# Fitting a nanobody to a small helical regulator

The surface covered by this nanobody was mostly helical, a patch of leucine, isoleucine and phenylalanine side chains mixed with arginines and glutamates. It belonged to an Nlp family transcriptional regulator from Rhodobacterales. Nothing was tested at the bench: all structures and effects on binding were computed.

Target sequence: MSVDLQRHELIKFRLRSGGSSFAQVARTEGVLPSSVTVVSQGYRRSHRIQAAIARALGTTAQELFPERYPAKEDDMQK

Starting nanobody: DVQLVESGGGLVQPGGSLRLSCAASGFTFSTYDMGWFRQAPGKEREFIGAIFRKDGSTFYAVSEKGRFTISRDNSKNTLYLQMNSLRPEDTAVYYCAATKRVLFLESSIDYWGQGTLVTVSS

Folding the sequences together gives this model.
């Protein structure tokens, strides 16, 4: 499991610049804001939450958190 | 072809100031997020900060303590780094970087400069 606090702060900054926030992502997904925070930081994995953050930034979870989506075999069907 | 050319590096005494420039060519400068990384001898390259294409807002590394200021001049295709209150631990090769990707991460950089050396020593 990989913690990346620099990326976490950058995600937070980019969400706010776009008029969103971790709290808004949490409201939209019906989860606690702390759940979004720990997933962004890397203390927890959740594709649902990672995808929600990525949608708010206009990108994909695979681009945002590439280390959490291992190799080509898992993506071959897409 | 794309070029990022850093300049302004050199030897400076502790407490001094230095302004780095990065001249860009071969791409539409105003459509890229720009930023700076540095690499001290024997260490991994570390992020300093970025300046974003859309609004010119800046984001600095969490370890940054307000001594550095990033700016850009789209009319001159140039990125700047103003460094104040320099310390010996700021000695490093400083790299200009450009990307169109969503996050300004080392793994997401499209173009790198060759680097300019800054040495902070008595």
């Amino acid at each position: 499991m990989s913690v990346d606090l620099q990326r976490h702060e950058l995600i937070k900054f980019r969400l706010r610049s776009g008029g969103s926030s971790f709290a808004q992502v949490a409201r939209t997904e019906g989860v606690l804001p702390s759940s979004v925070t720990v997933v962004s930081q890397g203390y927890r994995r959740s594709h649902r939450i990672q995808a929600a953050i990525a949608r708010a930034l206009g990108t994909t979870a695979q681009e945002l958190f590439p280390e959490r989506y291992p190799a080509k075999e898992d993506d071959m069907q897409k | 072809d794309v070029q990022l050319v850093e300049s302004g590096g050199g030897l400076v005494q502790p407490g001094g100031s230095l302004r780095l420039s990065c001249a860009a060519s071969g791409f539409t400068f105003s459509t890229y997020d720009m930023g700076w990384f540095r690499q001290a001898p024997g260490k991994e390259r570390e992020f300093i900060g970025a300046i974003f294409r859309k609004d010119g807002s800046t984001f600095y590394a969490v370890s940054e303590k307000g001594r550095f200021t990033i700016s850009r001049d789209n009319s001159k295709n140039t990125l700047y780094l103003q460094m104040n209150s320099l310390r010996p631990e700021d000695t490093a090769v400083y790299y200009c970087a450009a990307t169109k990707r969503v996050l300004f991460l080392e793994s997401s950089i499209d173009y790198w400069g060759q680097g300019t050396l800054v040495t902070v020593s008595s």

Residues are numbered sequentially along each chain, not by an antibody scheme. At the start, the nanobody's CDR1 loop formed a salt bridge with target R14, CDR2 covered the helix around target F13, and CDR3 reached from that helix to target L64. The framework met target Q6 and E9. Each variant carried nanobody mutations and was compared with its parent, the best design so far.

## The loops around target L10 and R14

S57G and F104Y changed residues that only brushed target F13 and L10, respectively. The variant ranked far lower and had no reliable binding pose. Such faint original contacts did not explain the loss.

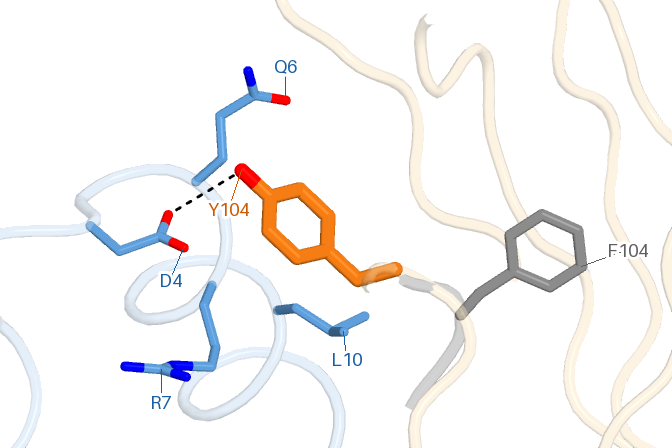
F104Y near target Q6, R7 and L10, with the old side chain gray, the new one orange and target residues blue. Here and below, any dashes link polar atoms that lie close in one sampled model; the text follows the consensus of the predictions, so the two can differ.

F52W enlarged a ring lying against target F13 and R14, while L103V shortened a leucine touching target L10, I11, R14 and L64. Computed binding went down sharply, and the nanobody's placement became uncertain. Both residues stayed hydrophobic, suggesting that shape mattered too.

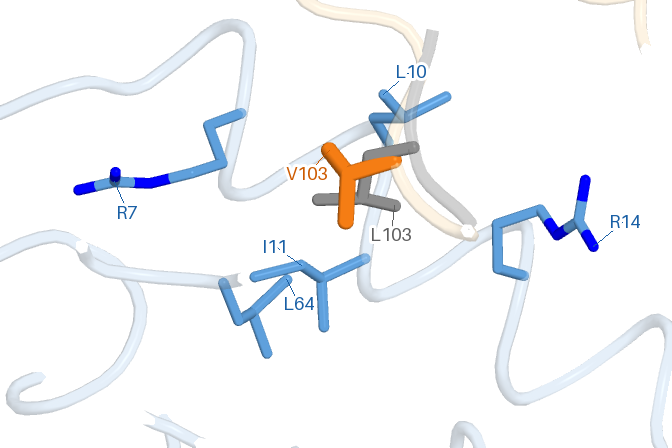
L103V among target L10, I11, R14 and L64.

D33R reversed the charge that paired with target R14, and R101N replaced an arginine grazing target E63. The modelled interface deteriorated severely. No convincing complex emerged, plausibly because a salt bridge had given way to repulsion between arginines.

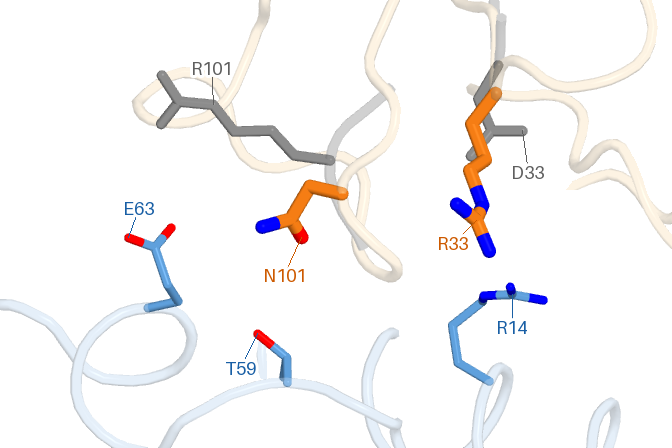
D33R and R101N with target R14, T59 and E63.

L103H and L105H replaced the leucine beside target I11 and L64 and another resting on target R7 and L10. This pair ranked far lower. The pose was unresolved, perhaps because polar histidines are costly to bury against hydrocarbon.

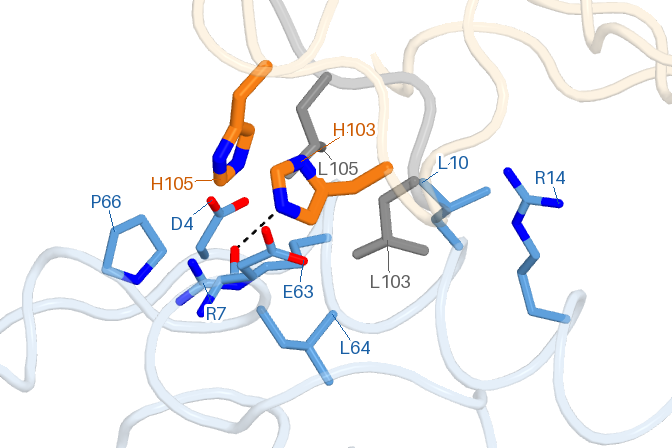
L103H and L105H near target R7, L10 and L64.

L105V trimmed the leucine on target R7 and L10, while D110K reversed a charge with no persistent target contact. Computed binding went up, and this variant became the parent. The valine only skimmed target L10 and the lysine found no steady partner, so neither offered an obvious explanation. In this model, nanobody L103 touched target R7 instead of R14, and nanobody R101 rested against target E63.

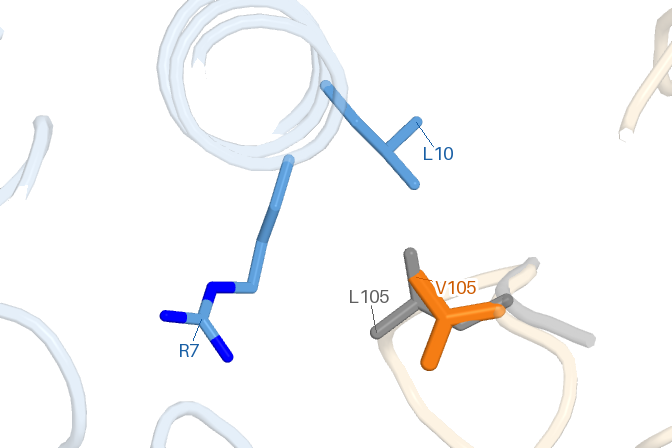
L105V beside target R7 and L10.

## CDR3 and the patch around target L64

With L105V and D110K carried forward, T58Y altered a glancing contact with target F13, and L103F enlarged the leucine among target R7, L10, I11 and L64. The result ranked far below the parent and lacked a dependable pose. The rigid ring may have been too bulky for that space.

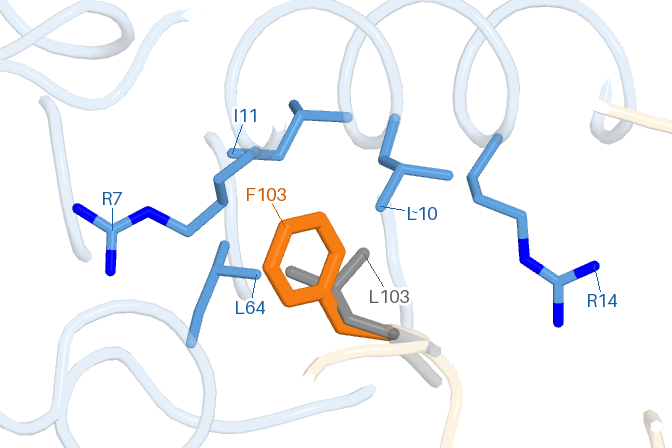
L103F among target R7, L10, I11 and L64.

R101G removed the side chain against target E63. Its companion, V102I, extended a valine that touched target L57 and T59 and made backbone hydrogen bonds to target R14 and E63. The modelled interface deteriorated. Isoleucine kept the bond to target R14 but not E63, glycine scarcely reached target R14, and nanobody L103 lost target I11. Added flexibility or bulk may have shifted the loop.

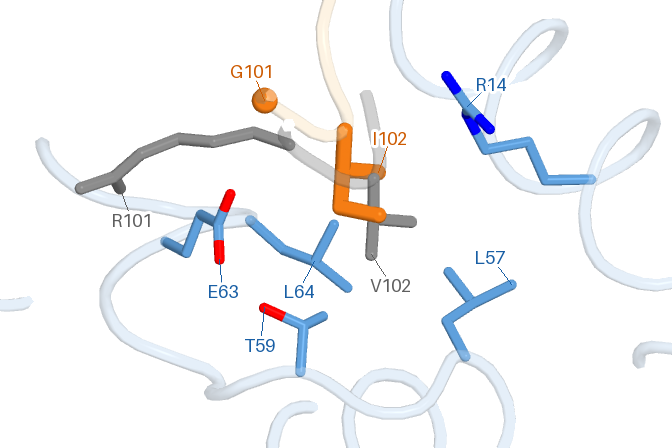
R101G and V102I with target R14, T59, E63 and L64.

V105F replaced the valine skimming target L10, and S108T changed a serine with no steady partner. Computed binding went down, although phenylalanine reached target R7 and L64 and threonine brushed target E63. New contacts were no guarantee of a better design, and position 105 may have suited a smaller residue.

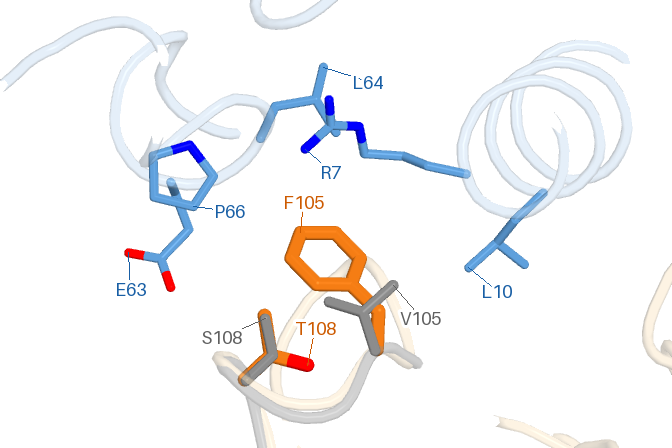
V105F and S108T near target R7, E63 and L64.

F52E exchanged the ring on target F13 and R14 for an acid, while V102Y enlarged the valine beside target L57 and T59. The variant ranked much lower, with no clear docking position. Lost aromatic contact and crowding were both plausible causes.

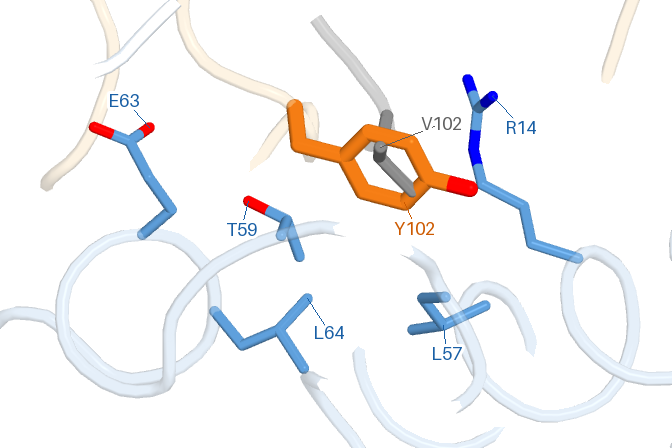
V102Y beside target R14, L57 and T59.

## CDR2 and the helix bearing target F13

F59L replaced a ring spanning target E9, L10 and F13, and S108Y enlarged the unengaged serine. Computed binding fell steeply, leaving the complex poorly defined. Leucine may have covered the helix less well, or tyrosine may have disturbed CDR3.

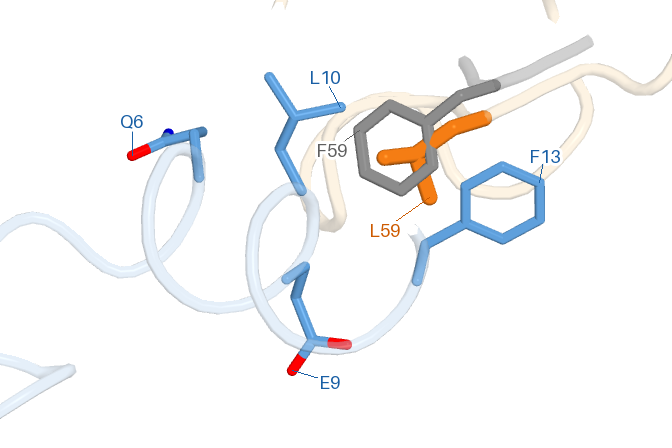
F59L against target E9, L10 and F13.

F59A removed that same ring, alongside T58V at the fringe of target F13. This variant ranked lower. Alanine retained only target F13, valine remained peripheral, and nanobody F47 gained contact with target L10. Reduced coverage probably hurt, though the surviving pose hinted that ring loss alone had not caused the previous collapse.

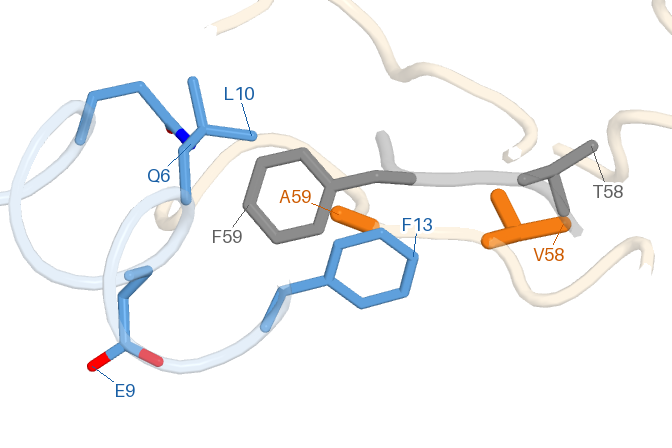
F59A and T58V with target E9, L10 and F13.

F52Y added a hydroxyl to the ring on target F13 and R14, and R101N removed the positive charge beside target E63. The modelled interface deteriorated badly, and no trustworthy pose remained. An awkwardly buried hydroxyl or weaker charge attraction could have been responsible.

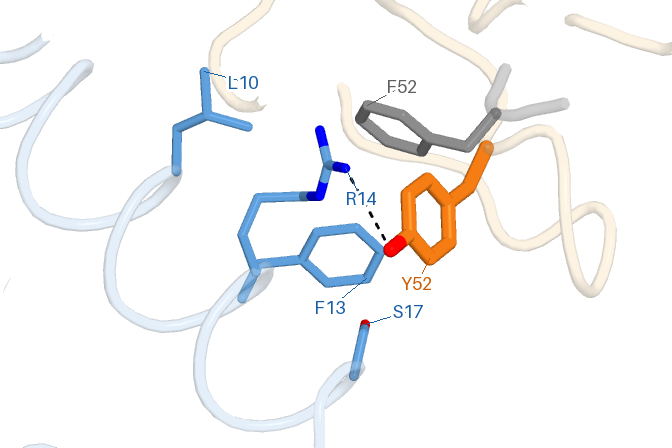
F52Y near target F13, R14 and S17.

G56D changed a glycine without lasting target contact, and S107G removed a light touch on target P66. Computed binding was essentially unchanged, and the parent was retained. Neither new residue engaged the target steadily, so presumably little was lost or gained.

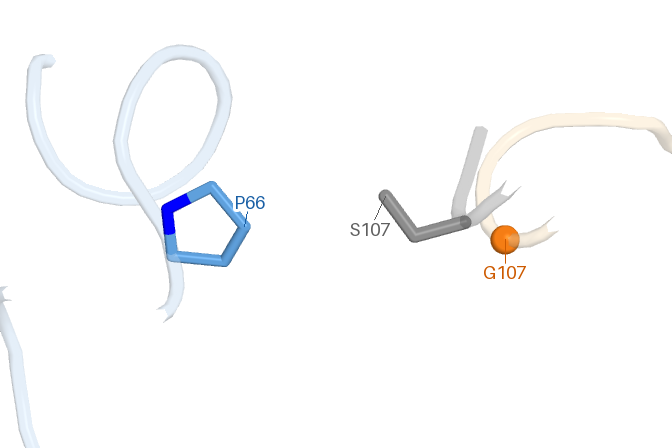
S107G beside target P66.

F59Y added a hydroxyl to the ring over target E9, L10 and F13, while L103S shrank the leucine among target R7, L10, I11 and L64. The pair ranked far lower and could not be placed reliably. Serine probably left hydrophobic surface uncovered, though tyrosine may have contributed.

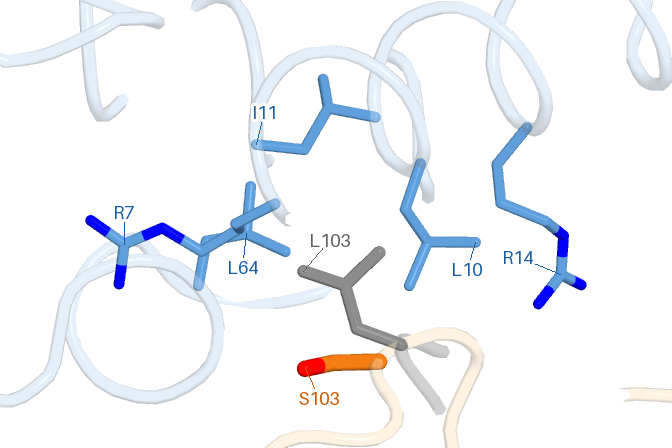
L103S laid onto the parent's pose, with target R7, L10, I11 and L64.

F52I and F59R replaced both CDR2 rings, which together covered target E9, L10, F13 and R14. Computed binding dropped heavily. No settled arrangement appeared, consistent with the helix favoring broad, nonpolar partners.

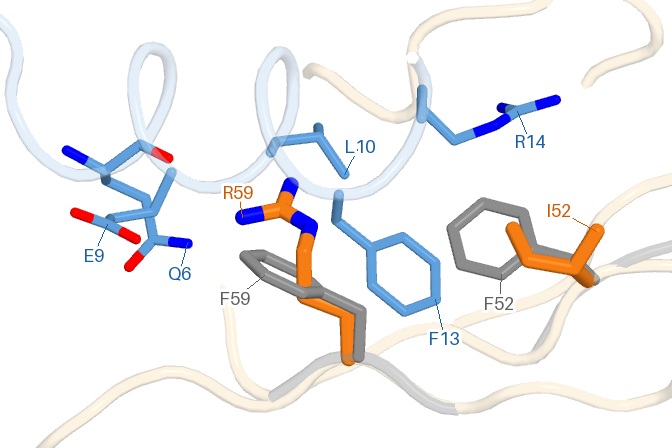
F52I and F59R laid onto the parent's pose, with target E9, L10, F13 and R14.

## CDR3 along target L57 to P66

R101E reversed the charge beside target E63, and L103V shortened the leucine reaching target I11 and L64. The modelled interface deteriorated greatly, losing any well-defined pose. Repulsion between acids may have compounded a poorer hydrophobic fit.

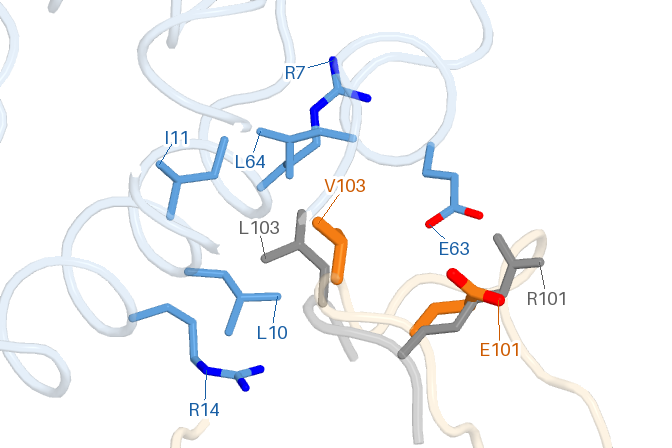
R101E and L103V with target L10, I11, E63 and L64.

R101K kept the positive charge beside target E63, while S107R lengthened the serine grazing target P66. The variant ranked far higher and became the parent. Lysine formed a salt bridge with target E63, and arginine lay against target P66 and hydrogen-bonded to the backbone of target E63 and L64. Nanobody S108 also bonded to target E63. These gains apparently outweighed the new arginine's proximity to positively charged target R7 and the lost contact between nanobody F47 and target Q6. Neither mutation could be credited alone.

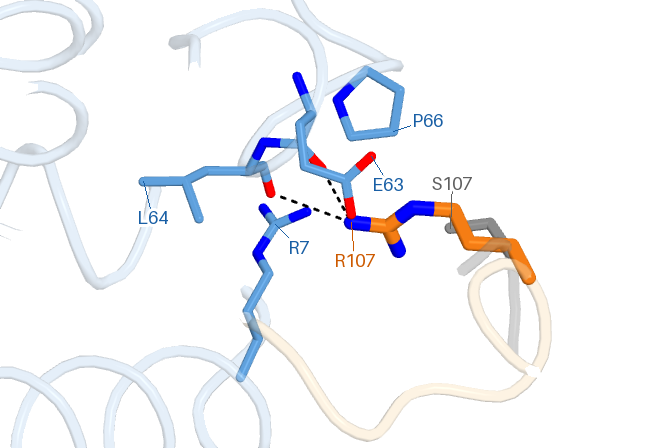
S107R with target R7, E63, L64 and P66.

On this parent, V102W enlarged the valine touching target L57 and T59, and S108F removed the hydroxyl of the serine bonded to target E63. Computed binding went down sharply. Tryptophan kept the backbone bond to target R14 and reached target L64, and phenylalanine met target P66. However, nanobody L103 and R107 both lost their hold on target L64, suggesting that the bulky newcomers displaced more useful interactions.

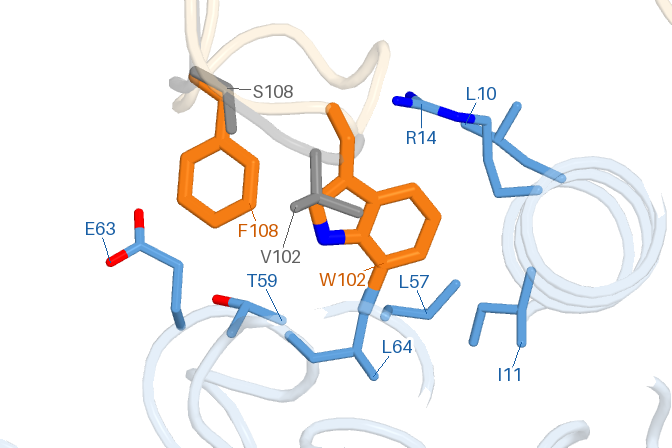
V102W and S108F with target R14, L57, T59, E63 and L64.

S57I changed the serine near target F13, while V102G stripped away the side chain against target L57 and T59. The variant ranked far lower, with its orientation uncertain. Glycine can still make backbone hydrogen bonds, but it may have cost both nonpolar contact and loop rigidity.

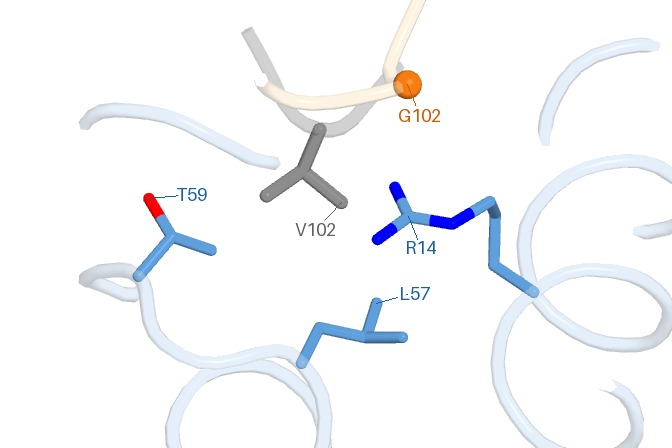
V102G near target R14, L57 and T59.

## The whole interface

The best design combined R101K, L105V, S107R and D110K. It ranked far higher than the start, and its interface was predicted with confidence.

Final nanobody: DVQLVESGGGLVQPGGSLRLSCAASGFTFSTYDMGWFRQAPGKEREFIGAIFRKDGSTFYAVSEKGRFTISRDNSKNTLYLQMNSLRPEDTAVYYCAATKKVLFVERSIKYWGQGTLVTVSS

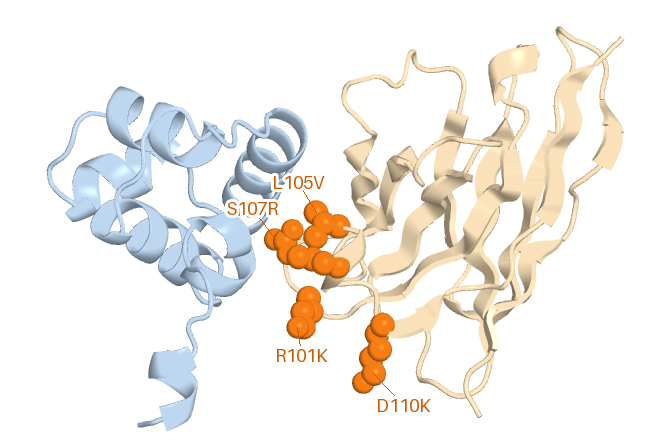
The final complex, with the target pale blue, the nanobody pale orange and side chains that differ from the start as orange spheres.

The predictions favored a closely fitted hydrophobic center. Nanobody F52 and F59 covered the helix around target F13, L103 sat among target R7, L10, I11 and L64, and a compact V102 met target L57 and T59 while its backbone bonded to target R14. Framework V62 added a backbone bond to target Q6.

Around that center, they favored matched polar groups on the nanobody: an acid at 33 for target R14, lysine at 101 and serine at 108 for target E63, and arginine at 107 for the target backbone at E63 and L64. Valine at 105 and lysine at 110 helped as a pair, with little direct contact.

Because mutations came in pairs, lessons about single positions remained inferences. Within that limit, the predictions argued against replacing nanobody L103 or either CDR2 phenylalanine, resizing V102, adding rings at 105 or 108, and giving up the complementary charges at 33 and 101.